The target is a DUF5678 domain-containing protein from Acidobacteriota, possibly one domain of a longer chain.

Target sequence: MASADVDRIIEEARRLPPDDKRRLREALDREEQAKVQPSDRAVDLSRELRWIEEHRSEYAGQWVAVRGDRLLSNGPNGKEVYEAARAAGDESPFVTRIEPTDDLPFGGW

Starting nanobody sequence, the first template: QVQLQESGGGLVQAGGSLRLSCAASGSVSSNNIMGWYRQAPGKQREFVAISVRGQTSYAGSVKGRFTISRDNAKNTVYLQMNSLEPEDTAVYYCNVEVRFESYWGQGTQVTVSA

Predicted complex (target, then binder):
């Protein structure tokens, strides 16, 4: 998020009624606590990863957004795949690339 | 851009252990997927282990023997491989996904002799 956007959000937050400021603070605190907590409740990715292995040839070379054993979106562009899954209602989908079969890895450079 | 450098591969007898390391240049956070894959000659590259958001997952063939860990302060992911078997022989690759881009190291050879 650009610095100018953050400053604008701060100004809007300052104008909230006290109860709404408290609600905002509590929501942000909950979000931060979730990030800090390495989870005893860690999301088990085995369902997503099993789906990916079972469908590797079908979606090779594509990005996929997956929840459990369901495909939410797929395609050659990871950002578009992510945004399509969010538009379908999944706030934090697991998005990853299915590597092409038989390709040799190439480092990012 | 992210550059990856693997190390720690080599020759080991069956039943032995190795620890692989992969150092990433650039900013990588716990929210970014870091993982290990491997490819044996004549076979498809296969998933080994992944770490994201403090969570880990493993391929069934390595579960209980391999452990992925990471040091976010050093931008480094590790793969501890115990109870190695000849079937674990492969080139092991580090992978990072950042901003919907996938980055790969050049690989490190692991050879397990009977």
């Amino acid at each position: 998020m650009a610095s100018a956007d953050v400053d604008r959000i701060i100004e809007e937050a300052r104008r909230l009624p006290p109860d709404d400021k408290r609600r905002l603070r509590e929501a942000l605190d909950r979000e931060e606590q979730a990030k800090v907590q390495p989870s005893d409740r860690a999301v088990d990715l085995s369902r997503e990863l099993r789906w990916i292995e079972e469908h590797r040839s079908e979606y090779a070379g594509q990005w996929v957004a997956v929840r459990g054993d369901r495909l939410l979106s797929n395609g050659p562009n990871g950002k578009e795949v992510y945004e399509a899954a969010r538009a379908a209602g999944d706030e934090s989908p697991f998005v990853t690339r299915i590597e092409p079969t038989d390709d040799l890895p190439f480092g990012g450079w | 851009q992210v550059q990856l450098q693997e190390s720690g591969g080599g020759l080991v007898q069956a039943g032995g252990s190795l620890r692989l390391s992969c150092a990433a240049s650039g900013s990588v956070s716990s929210n970014n997927i870091m993982g290990w894959y491997r490819q044996a000659p004549g076979k498809q590259r296969e998933f080994v282990a992944i770490s994201v958001r403090g969570q880990t997952s493993y391929a069934g063939s390595v579960k209980g023997r391999f452990t992925i860990s990471r040091d976010n302060a050093k931008n480094t992911v590790y793969l501890q491989m115990n109870s190695l078997e000849p079937e674990d022989t492969a080139v092991y690759y580090c992978n990072v996904e950042v901003r919907f881009e996938s980055y790969w190291g050049q690989g490190t050879q692991v050879t397990v002799s009977a």

Every structure and binding effect described here is computed; none has been measured. Residues are numbered sequentially along each chain.

## Mutant 1: positions 100, 101 and 102

Q: Three neighbors in CDR3, the nanobody's third binding loop, change together: Phe100 to Ser, Glu101 to Arg and Ser102 to Arg. In the template, Phe100 packs against the target's Trp63, Gly78, Lys79, Tyr82 and Val95. Glu101 only grazes Trp63, and Ser102 grazes Trp63 and Arg97. What happens to predicted binding?

A: The mutant is predicted to bind far more weakly, so the template stays. The model finds no reliable placement for the new side chains, so their contacts can't be read. A likely factor is the loss of a large aromatic ring from a mostly nonpolar pocket, though the two added arginines may also matter.

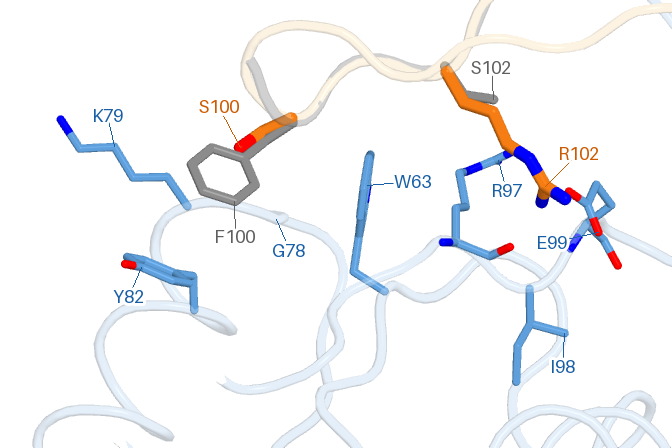
Phe100 to Ser and Ser102 to Arg, laid onto the template's pose, with old side chains in gray, new ones in orange and target residues, including Trp63, Tyr82 and Arg97, in blue. Dashes in these pictures mark polar contacts in a single prediction; the text follows the consensus of the predictions, so the two can differ.

## Mutant 2: position 97

Q: Glu97, also in CDR3, changes to Gln. The glutamate packs on the target's Trp63 and Thr96, and hydrogen-bonds to Thr96 and to the backbone of Arg97. It also sits near Glu99, which carries the same negative charge. Does the neutral amide help or hurt?

A: The change is predicted to boost binding, and this mutant becomes the template. Gln97 keeps both hydrogen bonds, adds one to the target's Glu99 and packs on Arg97, while the pose shifts. The probable reason is charge: a neutral side chain isn't repelled by Glu99.

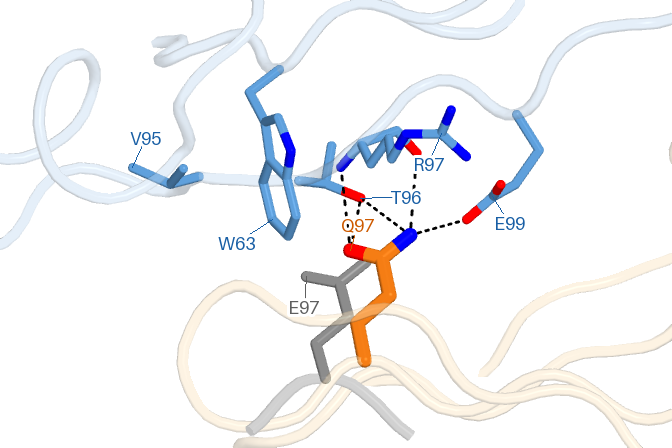
Glu97 to Gln, with target residues Trp63, Val95, Thr96, Arg97 and Glu99.

## Mutant 3: position 102

Q: Ser102 changes to Ala. In the new template, this serine hydrogen-bonds to the target's Glu99. How much does one hydroxyl matter?

A: A great deal, according to the model: the change is computed to be strongly unfavorable, and the template is kept. Ala102 makes only light contact with the target's Trp63, Arg97 and Glu99. Alanine can't form the side-chain hydrogen bond, and it is probably too small to make up for it by packing.

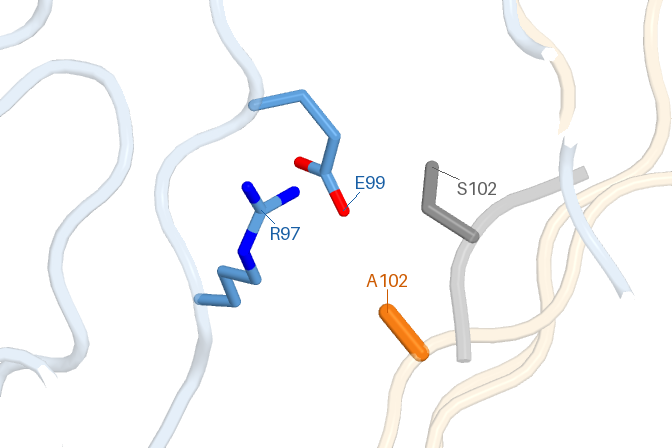
Ser102 to Ala, with target residues Arg97 and Glu99.

## Mutant 4: position 97

Q: Gln97 changes to Trp. The glutamine hydrogen-bonds to the target's Thr96 and Glu99 and to the backbone of Arg97, and packs on Arg97. Can a large aromatic ring take over?

A: The modelled interface deteriorates badly, and the template doesn't change. No dependable pose emerges, so Trp97 has no contacts to report. The ring is probably too bulky for a place where a smaller amide makes several polar contacts.

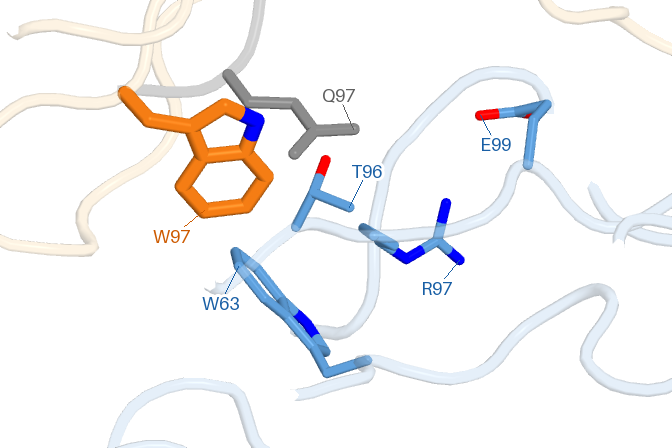
Gln97 to Trp, with target residues Trp63, Thr96, Arg97 and Glu99.

## Mutant 5: positions 32, 99 and 102

Q: Asn32 in CDR1, the first binding loop, changes to Asp, while in CDR3 Arg99 changes to Pro and Ser102 to Glu. Asn32 and Arg99 have no steady target contact; Ser102 hydrogen-bonds to the target's Glu99. What does the trio do?

A: It is predicted to bind more weakly, and the template holds. Glu102 gains a salt bridge with the target's Arg97, but Gln97 loses its hydrogen bond to Glu99, Phe100 no longer packs on Trp63, and a backbone hydrogen bond between the binder's Arg45 and the target's Thr101 disappears. Asp32 and Pro99 still touch nothing steadily. The new salt bridge may simply not repay those losses.

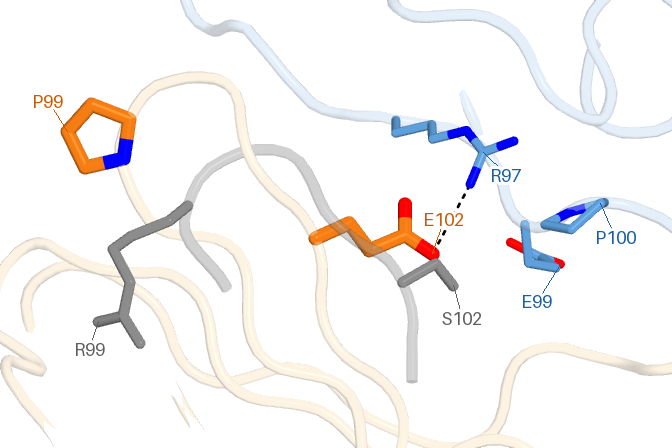
Ser102 to Glu and Arg99 to Pro, with target residues Arg97, Glu99 and Pro100.

## Mutant 6: positions 33, 53 and 55

Q: Ile33 in CDR1 changes to Leu, and in CDR2, the second loop, Arg53 changes to Tyr and Gln55 to Ser. Ile33 packs on the target's Phe94 and Thr96, and Arg53 on Leu45. Gln55 packs on Asp44 and Leu45 and hydrogen-bonds to the backbone of Val43. Is the set favorable?

A: Yes, the set is favored by the calculation and becomes the template. Tyr53 now packs on the target's Gln37, Val43 and Leu45. Ser55 packs on Leu45 and hydrogen-bonds to its backbone, while Leu33 only brushes Thr96. The pose shifts. Tyrosine's aromatic ring may suit this partly nonpolar patch better than a charged arginine, but the three changes aren't separated.

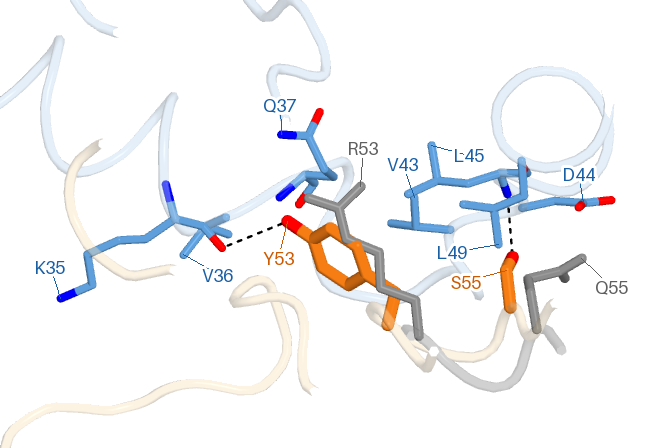
Gln55 to Ser and Arg53 to Tyr, with target residues including Gln37, Val43, Asp44 and Leu45.

## Mutant 7: position 100

Q: Phe100 changes to Asp, alone. The phenylalanine still packs on the target's Trp63, Gly78, Lys79, Tyr82 and Val95. Could a small acid serve here?

A: Predicted binding diminishes sharply, and the template remains. The model offers no trustworthy pose for Asp100. A charged side chain probably can't replace an aromatic one among Trp63, Tyr82 and Val95, even with Lys79 nearby.

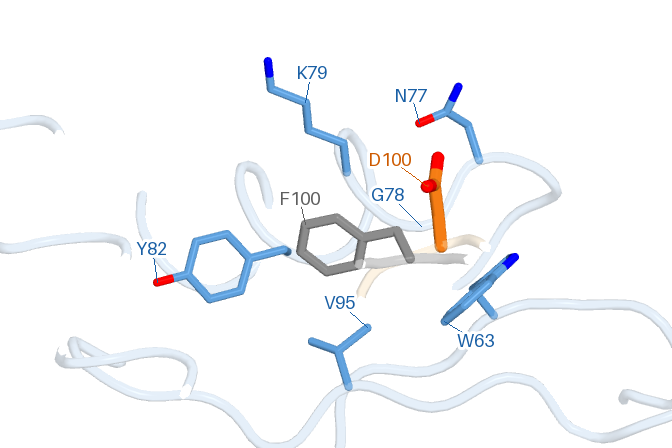
Phe100 to Asp, laid onto the template's pose, with target residues including Trp63, Lys79, Tyr82 and Val95.

## Mutant 8: positions 50, 53 and 102

Q: In CDR2, Ile50 and Tyr53 both change to Trp, and in CDR3 Ser102 changes to Tyr. Ile50 packs on the target's Leu49, Tyr53 on Gln37, Val43 and Leu45, and Ser102 hydrogen-bonds to Glu99. Do larger aromatics improve the fit?

A: The mutant is strongly disfavored by the calculation, leaving the template in place. Trp50 packs on Leu49 and Ile52, Trp53 keeps only Val43, and Tyr102 packs on Arg97. As the pose shifts, the binder's Arg45 even gains a salt bridge with the target's Glu99. With contacts both won and lost, the list doesn't explain so large a drop.

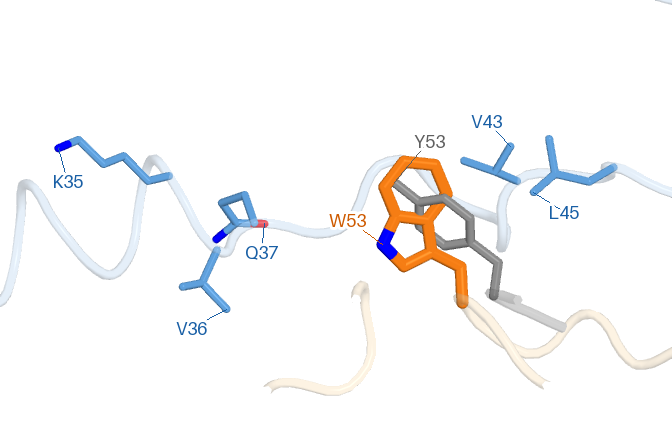
Tyr53 to Trp, with target residues including Gln37, Val43 and Leu45.

## Mutant 9: positions 54, 99 and 102

Q: Gly54 in CDR2 changes to Pro, and in CDR3 Arg99 changes to Asn and Ser102 to Gly. Only Ser102 has a steady contact, its hydrogen bond to the target's Glu99. What follows?

A: The modelled interface becomes much worse, and the template survives. Pro54 packs on the target's Ala42, but Asn99 and Gly102 make no steady contact. Elsewhere, the binder's Val52 loses Leu49 and Tyr53 loses Val43. Glycine has no side chain to replace serine's hydrogen bond, which may be part of the cost.

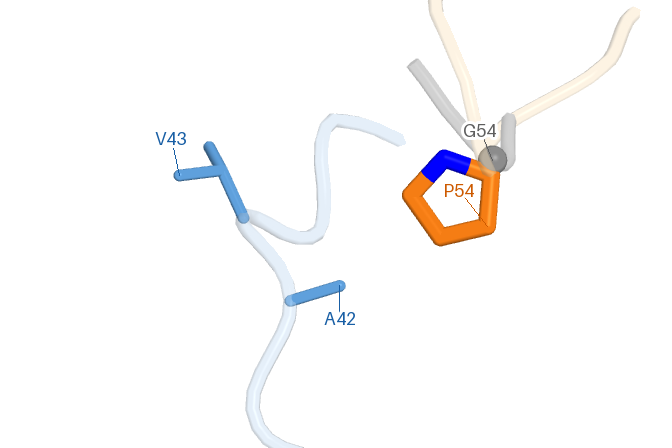
Gly54 to Pro, with target residues Ala42 and Val43.

## Mutant 10: positions 53, 57 and 97

Q: In CDR2, Tyr53 changes to Asp and Ser57 to Ile; in CDR3, Gln97 changes to Leu. Tyr53 packs on the target's Gln37, Val43 and Leu45, and Ser57 on Leu49. Gln97 hydrogen-bonds to Thr96, Glu99 and the backbone of Arg97. How does the trio fare?

A: It is predicted to bind much more weakly, so the template carries on. The pose is too uncertain to assign new contacts. Leucine's side chain can't hydrogen-bond, a plausible contributor at position 97, but the changes can't be told apart.

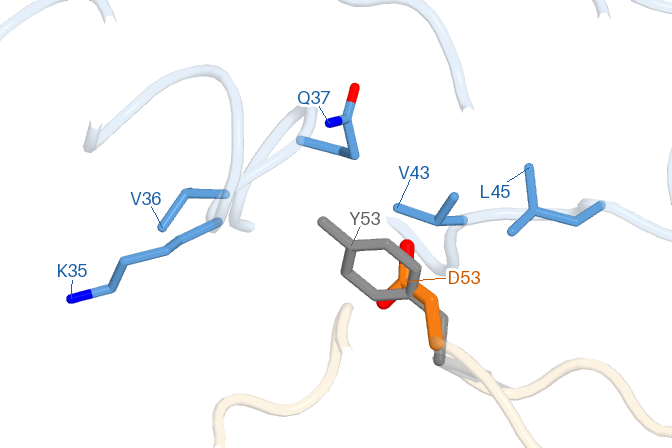
Tyr53 to Asp, laid onto the template's pose, with target residues including Gln37, Val43 and Leu45.

## Mutant 11: positions 29, 31 and 33

Q: Three CDR1 residues change: Ser29 to Ala, Asn31 to Phe and Leu33 to Phe. Ser29 has no steady contact, Asn31 grazes the target's Ala34, and Leu33 grazes Thr96. Does more aromatic surface pay off?

A: No; the combination is computed to be highly unfavorable, and the template is unchanged. Phe33 does pack on the target's Phe94 and Thr96, while Ala29 and Phe31 make no steady contact. The pose shifts, but these contacts don't account for the result.

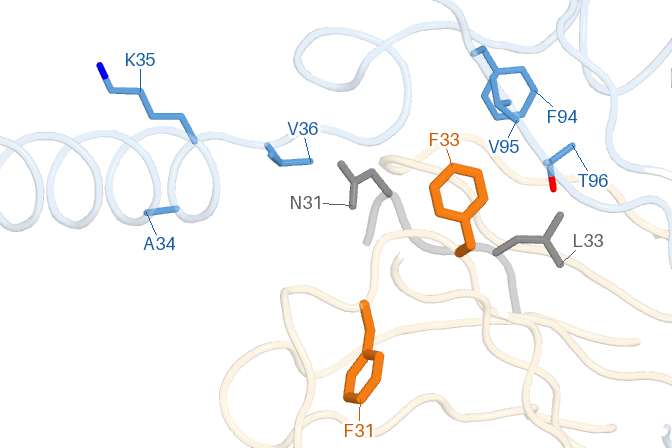
Leu33 to Phe and Asn31 to Phe, with target residues including Ala34, Phe94 and Thr96.

## Mutant 12: position 97

Q: Gln97 changes to Asp, alone. The glutamine's partners are the target's Thr96, Glu99 and Arg97. What does a shorter, acidic side chain do?

A: This change is predicted to diminish binding severely, and the template stands. Asp97 packs on the target's Trp63 and still hydrogen-bonds to Thr96 and the backbone of Arg97. However, its negative charge now lies close to Glu99, and that repulsion is the likely problem.

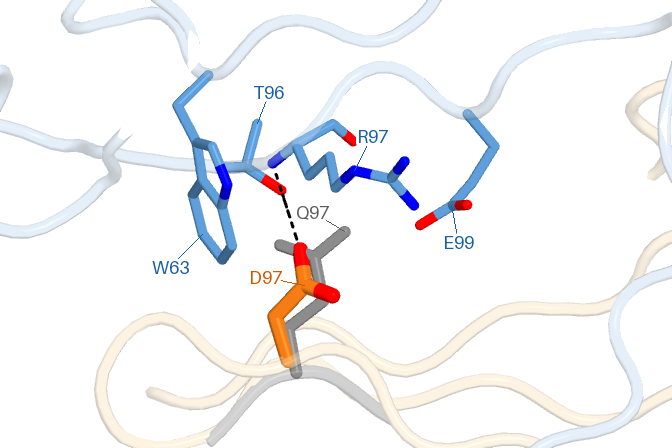
Gln97 to Asp, with target residues Trp63, Thr96, Arg97 and Glu99.

## Mutant 13: positions 50, 53 and 100

Q: Ile50 changes to Val and Tyr53 to Leu in CDR2, and Phe100 to Ser in CDR3. Ile50 packs on the target's Leu49, Tyr53 on Gln37, Val43 and Leu45, and Phe100 on the pocket around Trp63 and Tyr82. Can smaller side chains hold on?

A: The calculation strongly disfavors them, and the template persists. None of the three gets a credible placement. Losing the aromatic ring at 100 is a likely contributor, though its share isn't isolated.

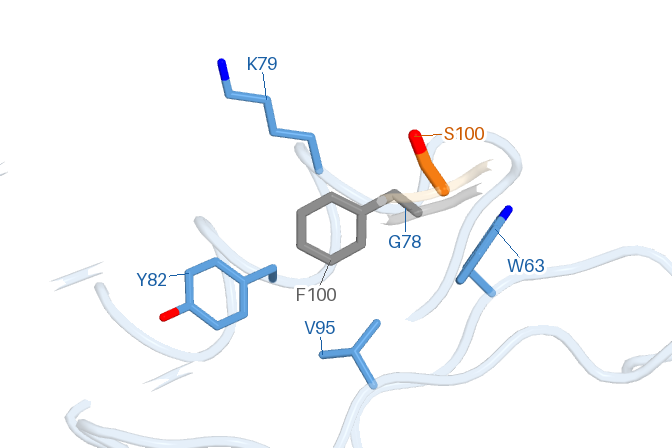
Phe100 to Ser, laid onto the template's pose, with target residues Trp63, Gly78, Lys79, Tyr82 and Val95.

## Mutant 14: positions 52, 97 and 100

Q: Val52 in CDR2 changes to Met, and in CDR3 Gln97 changes to Asp and Phe100 to His. Val52 packs on the target's Leu45, Leu49 and Phe94; Gln97 and Phe100 have the partners already described. What is the combined effect?

A: Predicted binding falls steeply, and the template isn't replaced. Again the pose is unreliable. Asp97 probably brings back the charge clash with the target's Glu99; how much Met52 and His100 add is unknown.

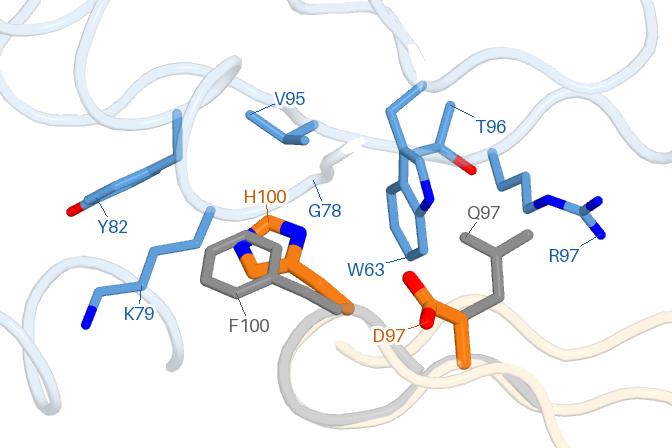
Phe100 to His and Gln97 to Asp, laid onto the template's pose, with target residues including Trp63, Tyr82, Thr96 and Arg97.

## Mutant 15: positions 31, 59 and 102

Q: Asn31 in CDR1 changes to Ser, Ala59 in CDR2 to Tyr, and Ser102 in CDR3 to Val. Asn31 grazes the target's Ala34, Ala59 touches nothing steadily, and Ser102 hydrogen-bonds to Glu99. Is that bond worth trading?

A: In this set, apparently so: the mutant is predicted to bind more tightly and becomes the template. Val102 packs on the target's Trp63 and Arg97, while Ser31 and Tyr59 make no steady contact. The pose shifts, and Gln97 now packs on Trp63 and Thr96 and hydrogen-bonds to the backbone of Val95, giving up its contacts with Arg97 and Glu99. Valine's larger nonpolar side chain may offset the lost hydrogen bond, but its own share is untested.

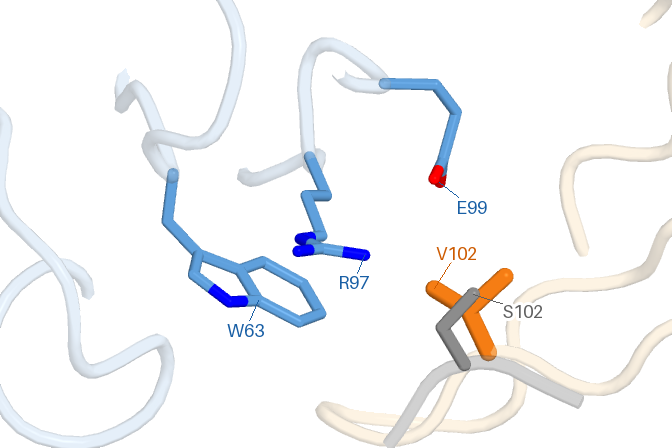
Ser102 to Val, with target residues Trp63, Arg97 and Glu99.

## Mutant 16: positions 53, 56 and 57

Q: Three CDR2 residues change: Tyr53 to His, Thr56 to Tyr and Ser57 to Ile. Tyr53 packs on the target's Val43 and Leu45, Thr56 grazes Leu49, and Ser57 packs on Leu49. Does the added bulk help?

A: The modelled interface deteriorates markedly, and the template is retained. His53 keeps both partners, Tyr56 still only grazes Leu49, and Ile57 packs on Leu49, Arg50 and Glu53. The pose shifts and the binder's Ile50 loses Leu49, but that seems a thin explanation for so large a loss.

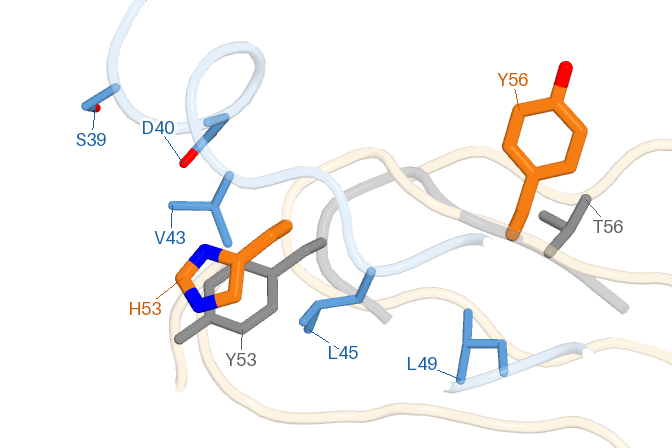
Tyr53 to His and Thr56 to Tyr, with target residues including Asp40, Val43, Leu45 and Leu49.

## Mutant 17: positions 31, 53 and 56

Q: Ser31 changes to Asn in CDR1, and Tyr53 and Thr56 both change to Arg in CDR2. Ser31 has no steady contact, Tyr53 packs on the target's Val43 and Leu45, and Thr56 grazes Leu49. Do the added positive charges help?

A: They are computed to be unfavorable as a set, and the template stays. Arg53 makes only light contact with the target's Arg41, Ala42 and Leu45, Arg56 still grazes Leu49, and Asn31 touches nothing steadily. Arginine's charge probably suits the patch at 53 less well than tyrosine's ring.

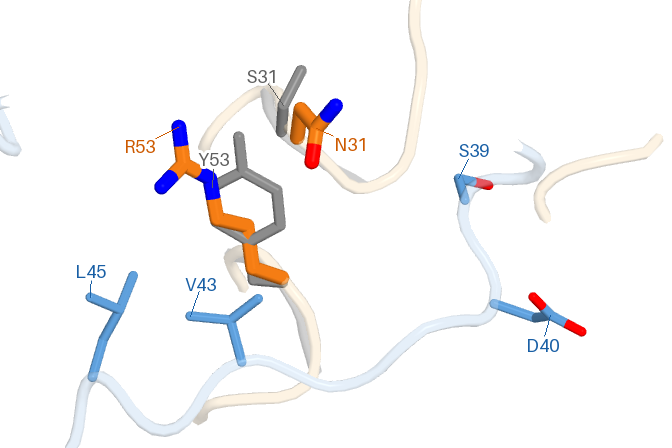
Tyr53 to Arg and Ser31 to Asn, with target residues Ser39, Asp40, Val43 and Leu45.

## The overall best

The best design is Mutant 15, predicted to bind far more tightly than the starting nanobody, with a confidently modelled interface.

Final sequence: QVQLQESGGGLVQAGGSLRLSCAASGSVSSSNLMGWYRQAPGKQREFVAISVYGSTSYYGSVKGRFTISRDNAKNTVYLQMNSLEPEDTAVYYCNVQVRFEVYWGQGTQVTVSA

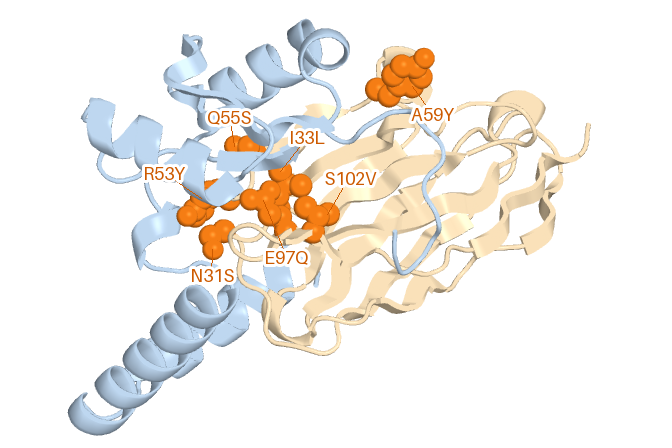
The whole final complex, with the target in pale blue, the binder in pale orange and the side chains that differ from the start as orange spheres.

## What this target wants from a binder

Q: Which positions carry the interface, and what does each need?

A: The predictions favor a large aromatic residue at position 100, where phenylalanine fills the target's pocket of Trp63, Gly78, Lys79, Tyr82 and Val95. Aspartate fails there alone, and serine and histidine fail in combinations.

Position 97 favors a neutral side chain that can hydrogen-bond near the target's Thr96. Glutamine beats glutamate, aspartate and tryptophan in single changes; leucine fails only as part of a set. Avoid negative charge here, close to the target's Glu99.

Position 102 favors valine packed on the target's Trp63 and Arg97, though valine arrived with two other changes. Alanine is clearly worse than serine on its own.

In CDR2, tyrosine at 53 suits the target's Val43 and Leu45, and serine at 55 bonds to the backbone of Leu45. Both came in one set with Leu33, so credit is shared. Every later set that replaced Tyr53 did worse, but none tested it alone. Ile50, Val52 and Ser57 line the target's Leu49, and sets altering them also lost.

Q: What is the broader caution?

A: Extra bulk or an extra contact doesn't guarantee a better prediction: several losing mutants gained contacts. Match size, polarity and charge to the local surface, and test combined changes singly before crediting any one of them.